# A minibinder against Dictyostelia leucine carboxyl methyltransferase 1

The surface this binder covered on leucine carboxyl methyltransferase 1 from Dictyostelia combined a helical patch of hydrophobic side chains, a neighboring group of acidic residues, and loops from the early part of the chain. The binder, 66 residues long, presented a three-stranded sheet to it. All structures and binding effects described here came from computer modelling, and none was measured.

Target sequence: MSFSIPPLSSIGSHNNNKNNNNNNNNNSNNNNSHAPRTSIKKSHKESIIGTNDDAASCKLSAVNVGYYSDPFVKYFVKHPIRRQPLINRGFFSRVECIEQLVSQFFTQYKDINKKQIISLGCGFDTYYFRLMNNKDIKKDFIYFEVDYDQVISNKIKIIQNHKELQSMIDQEWDSKYDTNEKLASMVNHQRVSSKSYRLGSIDLTNLETFKIFDELEIDYNVPTLFLSECVLVYIPTKCGNDVIQWASNKFSESCFITYEQIKPNDEFGRMMIKNIEMKGCPLLSIESFPEIDDQRKRYNNLGWNKTEILDMRHVYSDFINKNRIKETEKLEIFDEFEEWDLIQGHYVYVFAMKSNSPSILDSYYFENSKNK

Starting binder: MKNLTEEDRIIKGSAIKLSKDLGLNIKASDVVNVSIFKHKGKERVYAEFYDPDGWYRIKFLDLSDL

A model of the two together, with the target as the first chain:
């Protein structure tokens, strides 16, 4: 399940799309209400699925402006639109943060020839393809992606329609072979079962559906990194806790990386929650872990040995490489400084770590960046 | 009851203020949402709008300036 509703994107995008009749469809019998839900109401699942298109569009905007390189995200975007600098910087910060944390995981386990990355609620994310395209990365990992069946089916259809995506899957293939014939042996409309790329359907609210990992031949005995961007906050607290606990119970050498909203109880936070709820995507568990210390206790109480957390303002100012920031700040005029500080203070990355090796745990860094 | 005339006033005022602050021509129809929140002891407007180049943008405005 991938939730890509950044605080900085998409609200107007939904108002701009094929819902040109938003205001015309507002026939509320309730005269005392002007709700942003004036369009036809989507189910919670349909609203979450719709955010995948918007997230891909925002990522492509950042790529096209020059914030980072991704030659694959364009295949997931129907109508490219340049987004505001605030959104572009936001997605740059997320991508750089993830890459730096994943790089640390690869470094800690560089002598182990098999690793796993598991993207929970993957949406149309392209990180697998970017990793395979990076000559400097040893290809000793298996990349798992799970989401709702409709999301997985749609992603597979897009992959099947673009040879540029297909060619990245297990780059060990001789490119002279008939790609459709080889792809048909590894891919169907429900899953991907290649050597390094594994896609399948899951319901993160139901641990019985986690049997999909066994069907995809997951290895519980190798180092494993979990990615969860805008996912757990959208499901009930117990369900999210069950996912976090399941990961720590099953994988003794592991990381869990989470990106989600925080601080529901201040003035901006209350407005933020209301606006997101009006889009049909209520933040079901944000009240359970309202502050950074609550999020740290969540992971520590659910079996993780070390948990470090930064809000996105500090990810940008303290963690991301300064030279990268300097280069990207030249790309476009940025004048939304107050908006940036307040909005980014309501999002966090959580970096939770589990290992039987104290030296591995001590070697990871996030809150105390070497790049101060 | 929510006052639709007040929201329309805030939208129109926001378009005028945005136009002045940014040196652009922002029409009321370009403002797609306004939300009120308190920040630094002031009532502020979280304004979502399209600029003349078609970019979706977010700006904070002081309600007292509208």
């Amino acid at each position: 399940m991938s939730f890509s509703i950044p605080p900085l994107s998409s609200i107007g995008s939904h108002n701009n799309n094929k819902n040109n009749n938003n205001n015309n469809n507002n026939n509320s019998n309730n005269n005392n209400s002007h709700a942003p839900r004036t369009s036809i109401k989507k189910s919670h699942k349909e609203s979450i699925i719709g955010t995948n298109d918007d997230a891909a569009s925002c990522k492509l905007s950042a790529v096209n402006v020059g914030y980072y390189s991704d030659p694959f995200v364009k295949y997931f975007v129907k109508h490219p639109i340049r987004r505001q600098p605030l959104i572009n910087r936001g997605f740059f910060s997320r991508v750089e943060c993830i890459e730096q944390l994943v790089s640390q995981f690869f470094t800690q386990y560089k002598d182990i020839n098999k690793k796993q990355i598991i993207s929970l609620g993957c949406g149309f994310d392209t990180y697998y393809f970017r990793l395979m395209n990076n000559k400097d990365i040893k290809k000793d990992f298996i990349y798992f992606e799970v989401d709702y069946d409709q999301v997985i089916s749609n992603k597979i259809k897009i992959i099947q329609n673009h040879k540029e995506l297909q060619s990245m899957i297990d780059q060990e293939w001789d490119s002279k072979y008939d790609t459709n014939e080889k792809l048909a042996s590894m891919v169907n409309h429900q899953r991907v079962s290649s050597k390094s790329y594994r896609l399948g359907s899951i319901d993160l609210t139901n641990l019985e559906t986690f049997k999909i990992f066994d069907e995809l031949e997951i290895d519980y005995n190798v180092p494993t990194l979990f990615l969860s961007e805008c996912v757990l906050v959208y499901i009930p607290t117990k369900c999210g806790n069950d996912v976090i606990q399941w990961a720590s119970n099953k994988f003794s050498e592991s990381c869990f990386i989470t990106y989600e909203q925080i601080k529901p109880n201040d003035e901006f936070g209350r407005m933020m929650i209301k606006n997101i709820e009006m889009k049909g995507c209520p933040l079901l568990s944000i009240e359970s872990f309202p502050e950074i210390d609550d999020q740290r206790k969540r992971y520590n109480n659910l079996g993780w040995n070390k948990t470090e957390i930064l809000d996105m303002r500090h990810v940008y100012s303290d963690f991301i490489n300064k030279n990268r920031i300097k280069e990207t700040e030249k790309l476009e005029i940025f004048d939304e400084f107050e908006e940036w500080d307040l909005i980014q203070g309501h999002y966090v990355y959580v970096f939770a770590m589990k290992s039987n090796s104290p030296s591995i745990l001590d070697s990871y860094y996030f809150e105390n960046s070497k790049n101060k | 009851m929510k006052n639709l005339t007040e929201e329309d006033r805030i939208i129109k005022g926001s378009a005028i203020k945005l136009s002045k602050d940014l040196g652009l021509n922002i029409k009321a129809s370009d403002v797609v949402n306004v939300s009120i929140f308190k920040h630094k002891g002031k009532e502020r407007v979280y304004a979502e709008f399209y600029d003349p180049d078609g970019w979706y943008r977010i700006k904070f405005l002081d309600l007292s300036d509208l």

In the starting model, the binder's Phe37, Tyr46 and Phe60 lay against the patch formed by the target's Phe268, Met271 and Leu342. Binder residues Lys40, Arg44 and Lys59 paired with the target's Glu338 or Glu339, and strand 3 ran past the target's Arg82 and Gln84. Each variant carried one or more binder swaps and was made from, and compared with, the best design so far.

## The sheet face and the helical patch

Tyr56Phe was computed to be favorable and became the best design so far. On strand 3, the tyrosine had rested against the target's Gly12 and hydrogen bonded to its backbone. The phenylalanine, lacking the hydroxyl, lay against the target's Ser9 in a shifted pose. That hydrogen bond was apparently dispensable, although the contacts did not explain the gain.

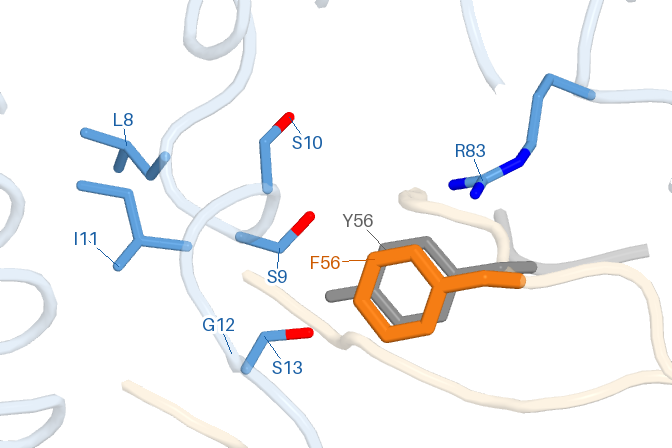
Tyr56Phe near the target's Ser9 and Gly12, with the old side chain in gray, the new one in orange and target residues in blue. Only one of the repeated predictions is pictured each time, with dashes for its possible hydrogen bonds; the text follows the consensus of the predictions, so the two can differ.

With Phe37Ile and Gly54Ser, predicted affinity decreased sharply. Phe37, on strand 1, had spanned the target's Phe268, Met271 and Leu342, whereas isoleucine reached only Glu267 and Met271. Position 54 grazed the target's Ile81 both before and after. Poorer coverage of the patch by the shorter, branched side chain was the likelier cause, though the swaps were not separated.

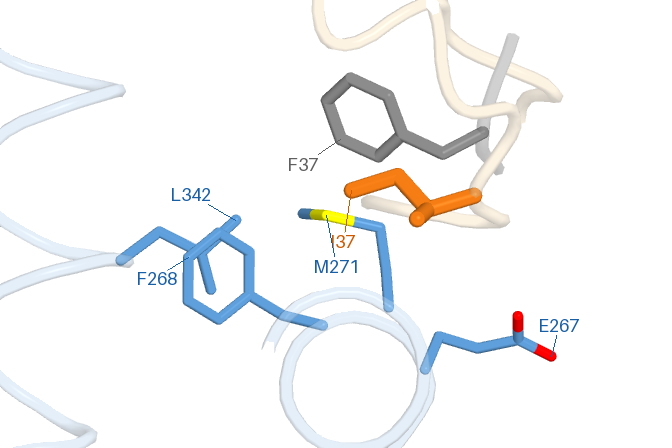
Phe37Ile beside the target's Glu267, Phe268, Met271 and Leu342.

A variant combining Phe37Met, His39Tyr and Tyr46Met was expected to be a much weaker binder. Phe37 had covered the patch, with His39 against the target's Leu342 and strand 2's Tyr46 against its Met271. The variant could not be placed reliably, leaving its contacts unknown. Trading two rigid rings for flexible methionines may have cost the sheet its fit.

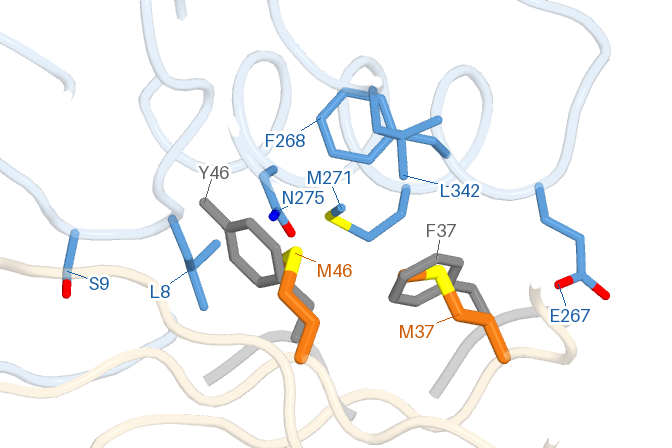
Tyr46Met and Phe37Met with the target's Phe268, Met271 and Leu342.

The modelled interface also deteriorated greatly with Phe37Tyr, Glu48Leu and Lys59Asn, and again no dependable pose emerged. These swaps added a hydroxyl to the ring on the hydrophobic patch, removed Glu48's salt bridge to the target's Lys279, and took away a positive charge lying loosely near its Asp335 and Glu339. Any of these could have contributed.

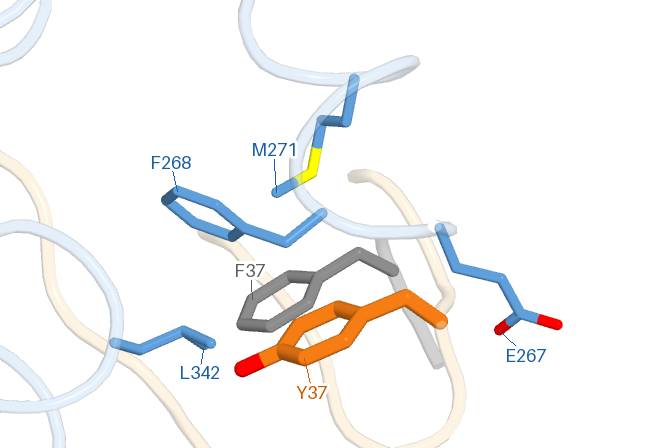
Phe37Tyr next to the target's Phe268, Met271 and Leu342.

Leu4Trp with Asn33Gln left predicted affinity about the same, and neither was kept. Position 4, in the binder's helix, made no lasting contact with the target in either form. On strand 1, Asn33 had only brushed the target's Asn275, while the longer glutamine hydrogen bonded to both Asn275 and Lys279. Such bonds at an exposed edge may do little more than replace bonds to water.

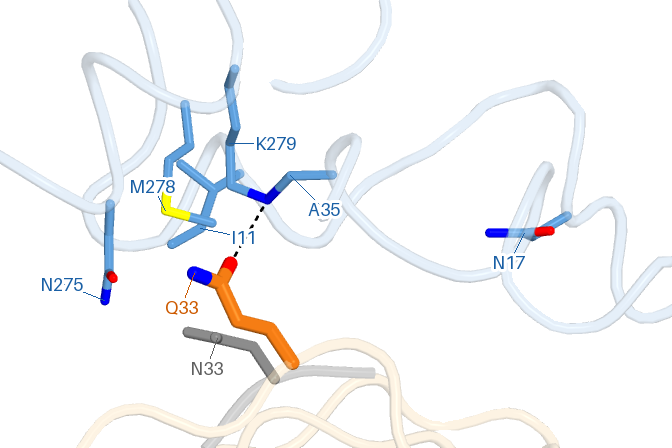
Asn33Gln near the target's Asn275 and Lys279.

## The Ile81 loop and the acidic edge

The pairing of Tyr50Phe and Arg57Trp was computed to be strongly favorable, and both swaps joined the best design so far. Tyr50, on strand 2, had made no consistent contact, but phenylalanine settled against the target's Ile81. On strand 3, tryptophan kept the arginine's contact with the target's Gln84 and extended it to Pro85.

As the binder repositioned, its Phe56 also met the target's Arg83 and formed backbone hydrogen bonds with Arg82 and Gln84, much as neighboring strands pair in a sheet. The more hydrophobic side chains probably helped seat the binder along this loop, but neither swap could be credited alone.

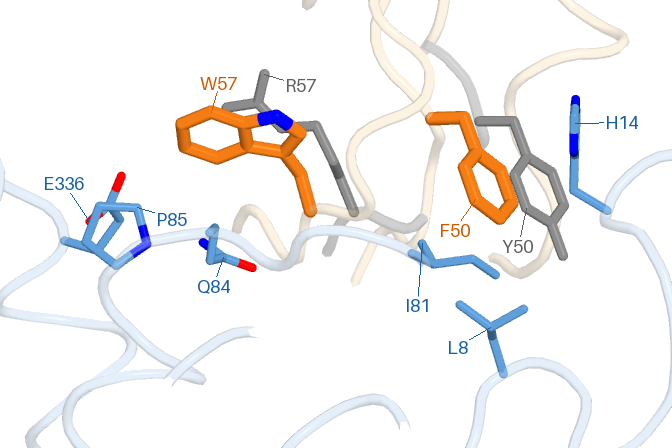
Tyr50Phe and Arg57Trp with the target's Ile81, Gln84 and Pro85.

Val32Thr together with Arg44Asp made the modelled interface deteriorate severely. Val32 had only skimmed the target's Leu8, His14, Asn17 and Lys18, and threonine held no regular contact. On strand 2, Arg44 had formed a salt bridge with the target's Glu338, and aspartate put a negative charge beside that same carboxylate. Turning attraction into repulsion was the more plausible cause.

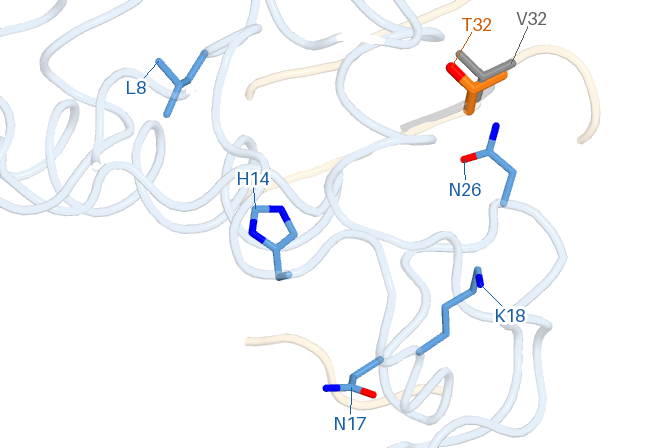
Val32Thr near the target's Leu8, His14, Asn17 and Lys18.

On its own, Phe60Ile was computed to be unfavorable. The strand 3 phenylalanine had touched the target's Phe268, Glu338, Glu339 and Leu342. Isoleucine retained only the contact with Glu339, including the backbone hydrogen bond. The binder's Ile58 picked up the target's Ile343, but Phe56 lost its hold on Arg82 through Gln84. In this background, the smaller side chain seemed to disturb the seating of the whole strand.

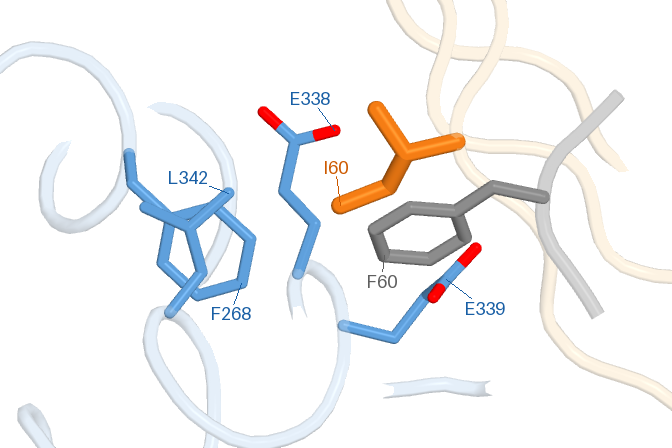
Phe60Ile among the target's Phe268, Glu338, Glu339 and Leu342.

## Aromatic side chains across the sheet

Predicted affinity decreased steeply for Phe37Tyr plus Tyr46Met. Both new side chains kept their predecessors' partners, the target's Phe268 and Met271 and, for position 37, Leu342 as well. The local contacts therefore did not explain the result. Farther away, the binder's Phe56 lost its backbone bond to the target's Gln84 and its contact with Ile87, suggesting that the sheet sat less well overall.

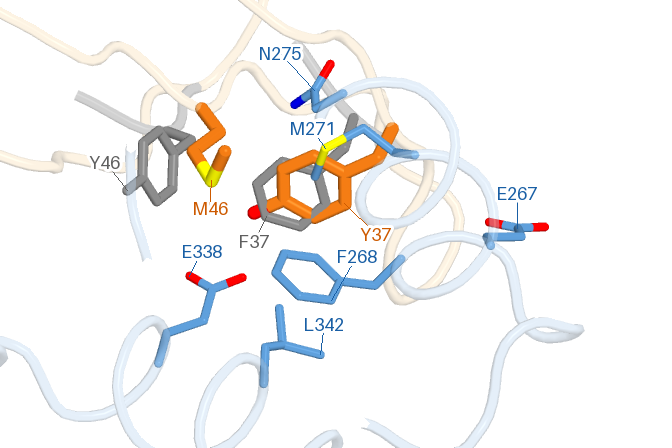
Phe37Tyr and Tyr46Met facing the target's Phe268, Met271 and Leu342.

Trp57Tyr, Lys59Tyr and Phe60Gln gave what was expected to be a far weaker binder, with no trustworthy placement on the target. The swaps shrank the ring that had lain on the target's Gln84 and Pro85, removed Lys59's salt bridges to Asp335 and Glu336, and put a polar amide where Phe60 had met Phe268 and Leu342. Their separate costs could not be distinguished.

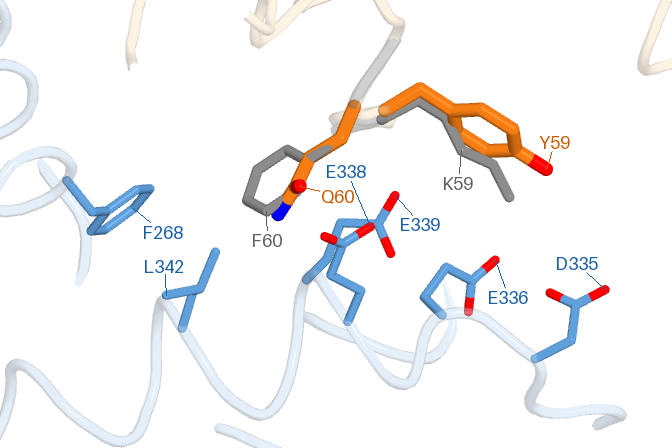
Phe60Gln and Lys59Tyr, with the variant laid onto the earlier design's pose, near the target's Phe268, Asp335, Glu336 and Leu342.

The combination of Phe37Leu, Lys38Gln and the reversal Phe50Tyr was computed to be highly unfavorable. Leucine kept only Phe268 of the target's patch, and the restored tyrosine no longer held its Ile81. The binder's Phe56 also came away from the target's Arg82 through Gln84. Gln38 stayed against the target's Glu267 and added a backbone hydrogen bond, and Lys40 regained a salt bridge to Glu338. These polar gains apparently could not offset the losses at the patch and loop.

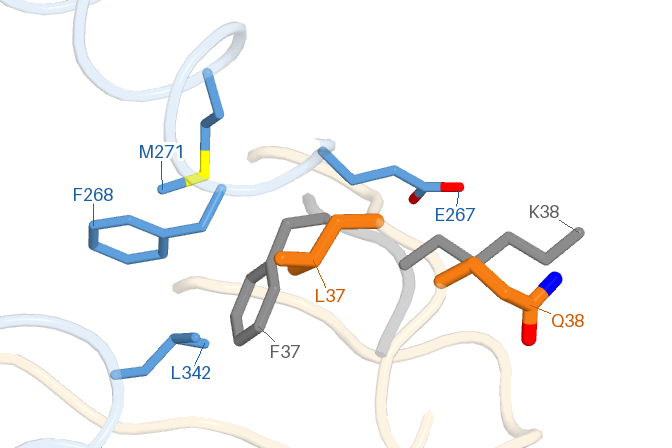
Phe37Leu and Lys38Gln beside the target's Glu267, Phe268, Met271 and Leu342.

## Strand 3 and the binder's helix

When Phe56Pro accompanied Phe60Ile, the modelled interface was about as good as before, and the best design so far stayed in place. Phe56 had touched the target's Leu8, Arg83 and Ile87 and paired with the backbone of Arg82 and Gln84. Proline, which has no amide hydrogen to donate, gave up that pairing and nestled against Ile81 and Arg83, while the binder's Trp55 also reached Ile81. Ile60 again met only the target's Glu339. Since Phe60Ile alone had been unfavorable, proline appeared to compensate, perhaps through this different grip on the loop.

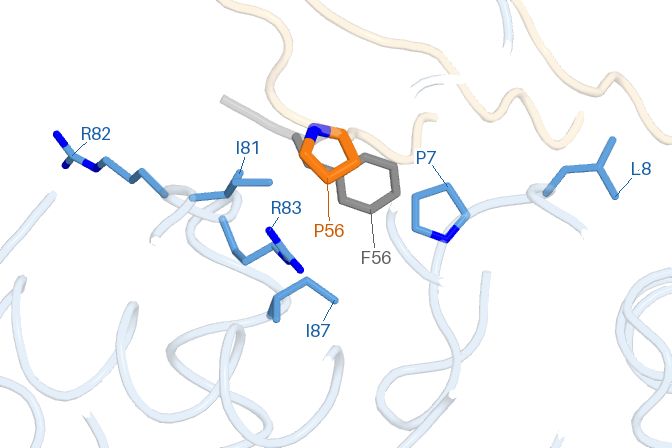
Phe56Pro with the target's Leu8, Ile81, Arg82, Arg83 and Ile87.

Lys12His was computed to be roughly neutral and was not retained. The pose moved, but neither side chain at this position in the binder's helix engaged the target persistently, consistent with the lack of effect.

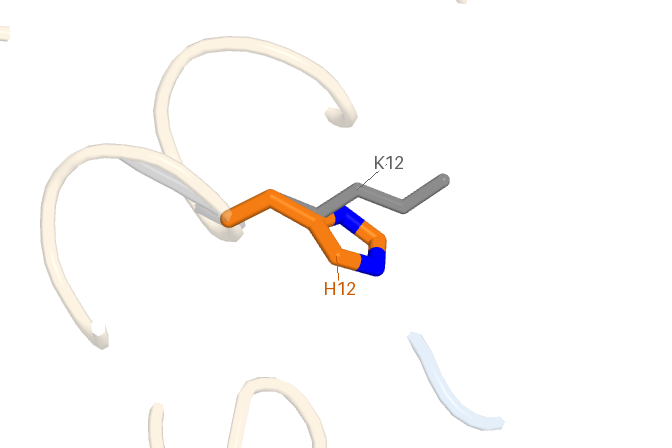
Lys12His, with the old binder laid onto the new pose and no target residue close enough to be drawn.

Predicted affinity was also essentially unchanged by Asp21Asn with Phe56Pro, so this pair was set aside. Position 21, in the helix, stayed clear of the target. Proline again exchanged the phenylalanine's contacts and backbone pairing for a seat on the target's Ile81 and Arg83. With Phe60 still present, this looked like an even trade.

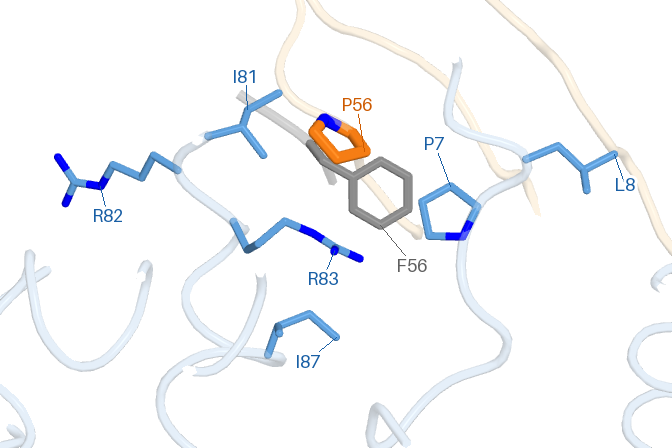
Phe56Pro near the target's Ile81, Arg82 and Arg83.

The variant carrying Asn3Asp and Phe60Leu was expected to be a weaker binder. Position 3, in a loop, had no stable partner before or after. Leu60 kept the target's Glu338 and Glu339 but lost Phe268 and Leu342. The binder's Phe37 gained the target's Glu267 and Lys40 bridged to Glu338, yet Phe56 slipped from Arg82, Arg83 and Ile87. As with isoleucine, a smaller residue at 60 seemed to suit the Phe56 arrangement poorly.

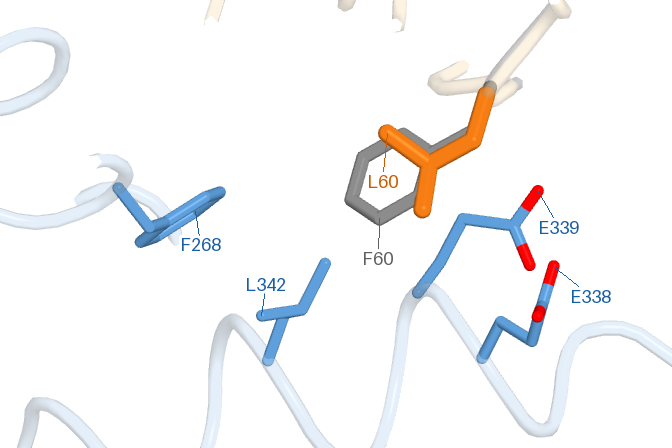
Phe60Leu beside the target's Phe268, Glu338, Glu339 and Leu342.

Lys38Arg and Lys59Pro caused a large decrease in predicted affinity. Arg38 lay against the target's Glu267 as lysine had. Pro59 lost the salt bridges to the target's Asp335 and Glu336 and only grazed Glu339, while Phe56 left Arg83 and Ile87. New contacts from the binder's Glu7 and Ile58 to the target's Arg37 and Leu86, respectively, did not compensate. Lost charge pairing was a likely cause, and proline may also have distorted the strand.

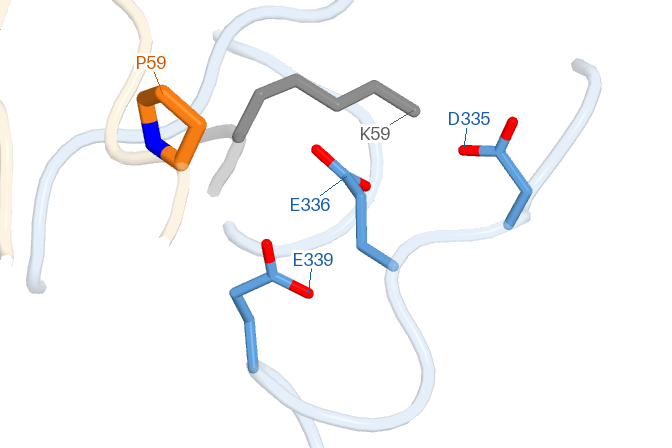
Lys59Pro near the target's Asp335, Glu336 and Glu339.

With Arg44Lys, Phe56Pro and Phe60Ile together, the modelled interface improved, and all three were carried forward. Lys44 preserved the salt bridge to the target's Glu338, and Pro56 again sat on Ile81 and Arg83. Ile60 kept its backbone bond to Glu339 and this time also reached Leu342, although the binder's Asp62 came close to the like-charged Glu338.

The same swaps without Arg44Lys had been neutral, so lysine made the difference in this background. Its shorter side chain may have let the sheet settle closer to Leu342, but it was never tried alone.

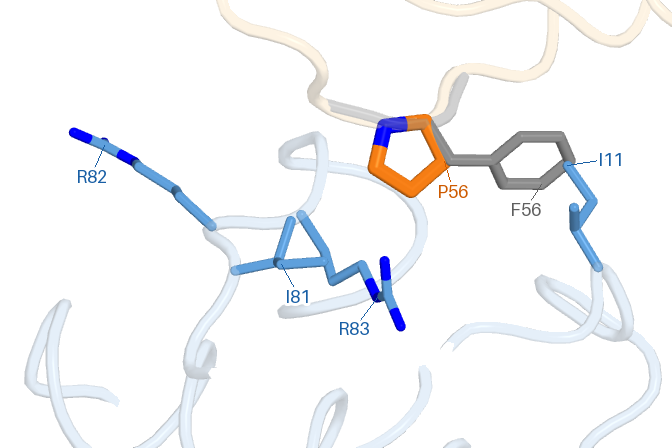
Phe56Pro, with the old binder laid onto the new pose, near the target's Ile11, Ile81, Arg82 and Arg83.

## The interface as a whole

That variant was the best overall. It differed from the start by Arg44Lys, Tyr50Phe, Tyr56Pro, Arg57Trp and Phe60Ile, had a confidently modelled interface, and was expected to be a much stronger binder.

Final binder: MKNLTEEDRIIKGSAIKLSKDLGLNIKASDVVNVSIFKHKGKEKVYAEFFDPDGWPWIKILDLSDL

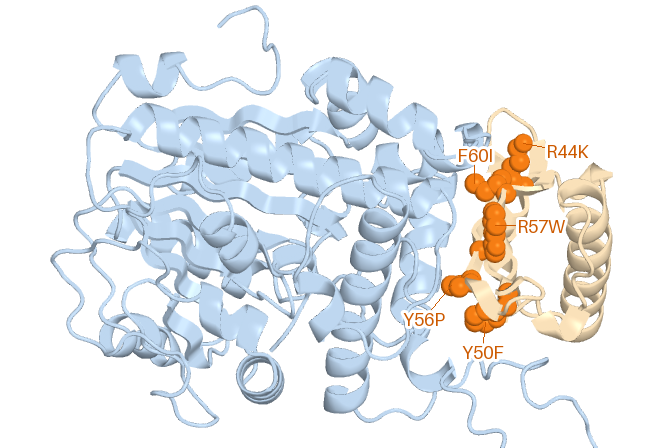
The whole final complex, with the target in pale blue, the binder in pale orange and the side chains that differ from the start as orange spheres.

On the target's Phe268, Met271 and Leu342 patch, the predictions favored keeping the binder's Phe37 and Tyr46. Every variant replacing either fared far worse, even with tyrosine at 37, although each carried other swaps too.

Along the target's Ile81 to Pro85 stretch, they favored hydrophobic rings. The binder's Phe50 and Trp57 together brought the only large predicted gain, though Phe50 ended up against the target's Ile11. Positions 56 and 60 were best chosen as a pair: Phe56 went with Phe60, whereas Pro56 tolerated isoleucine and did best with Ile60 and Lys44.

At the acidic edge, the predictions favored positive side chains, at binder position 44 for the target's Glu338 and at 59 for its Asp335 and Glu336. They argued against an acid at 44, an uncharged residue at 59, and shrinking Phe60 while Phe56 remained. Variants with swaps in the binder's helix or added hydrogen bonds at the rim showed no predicted benefit.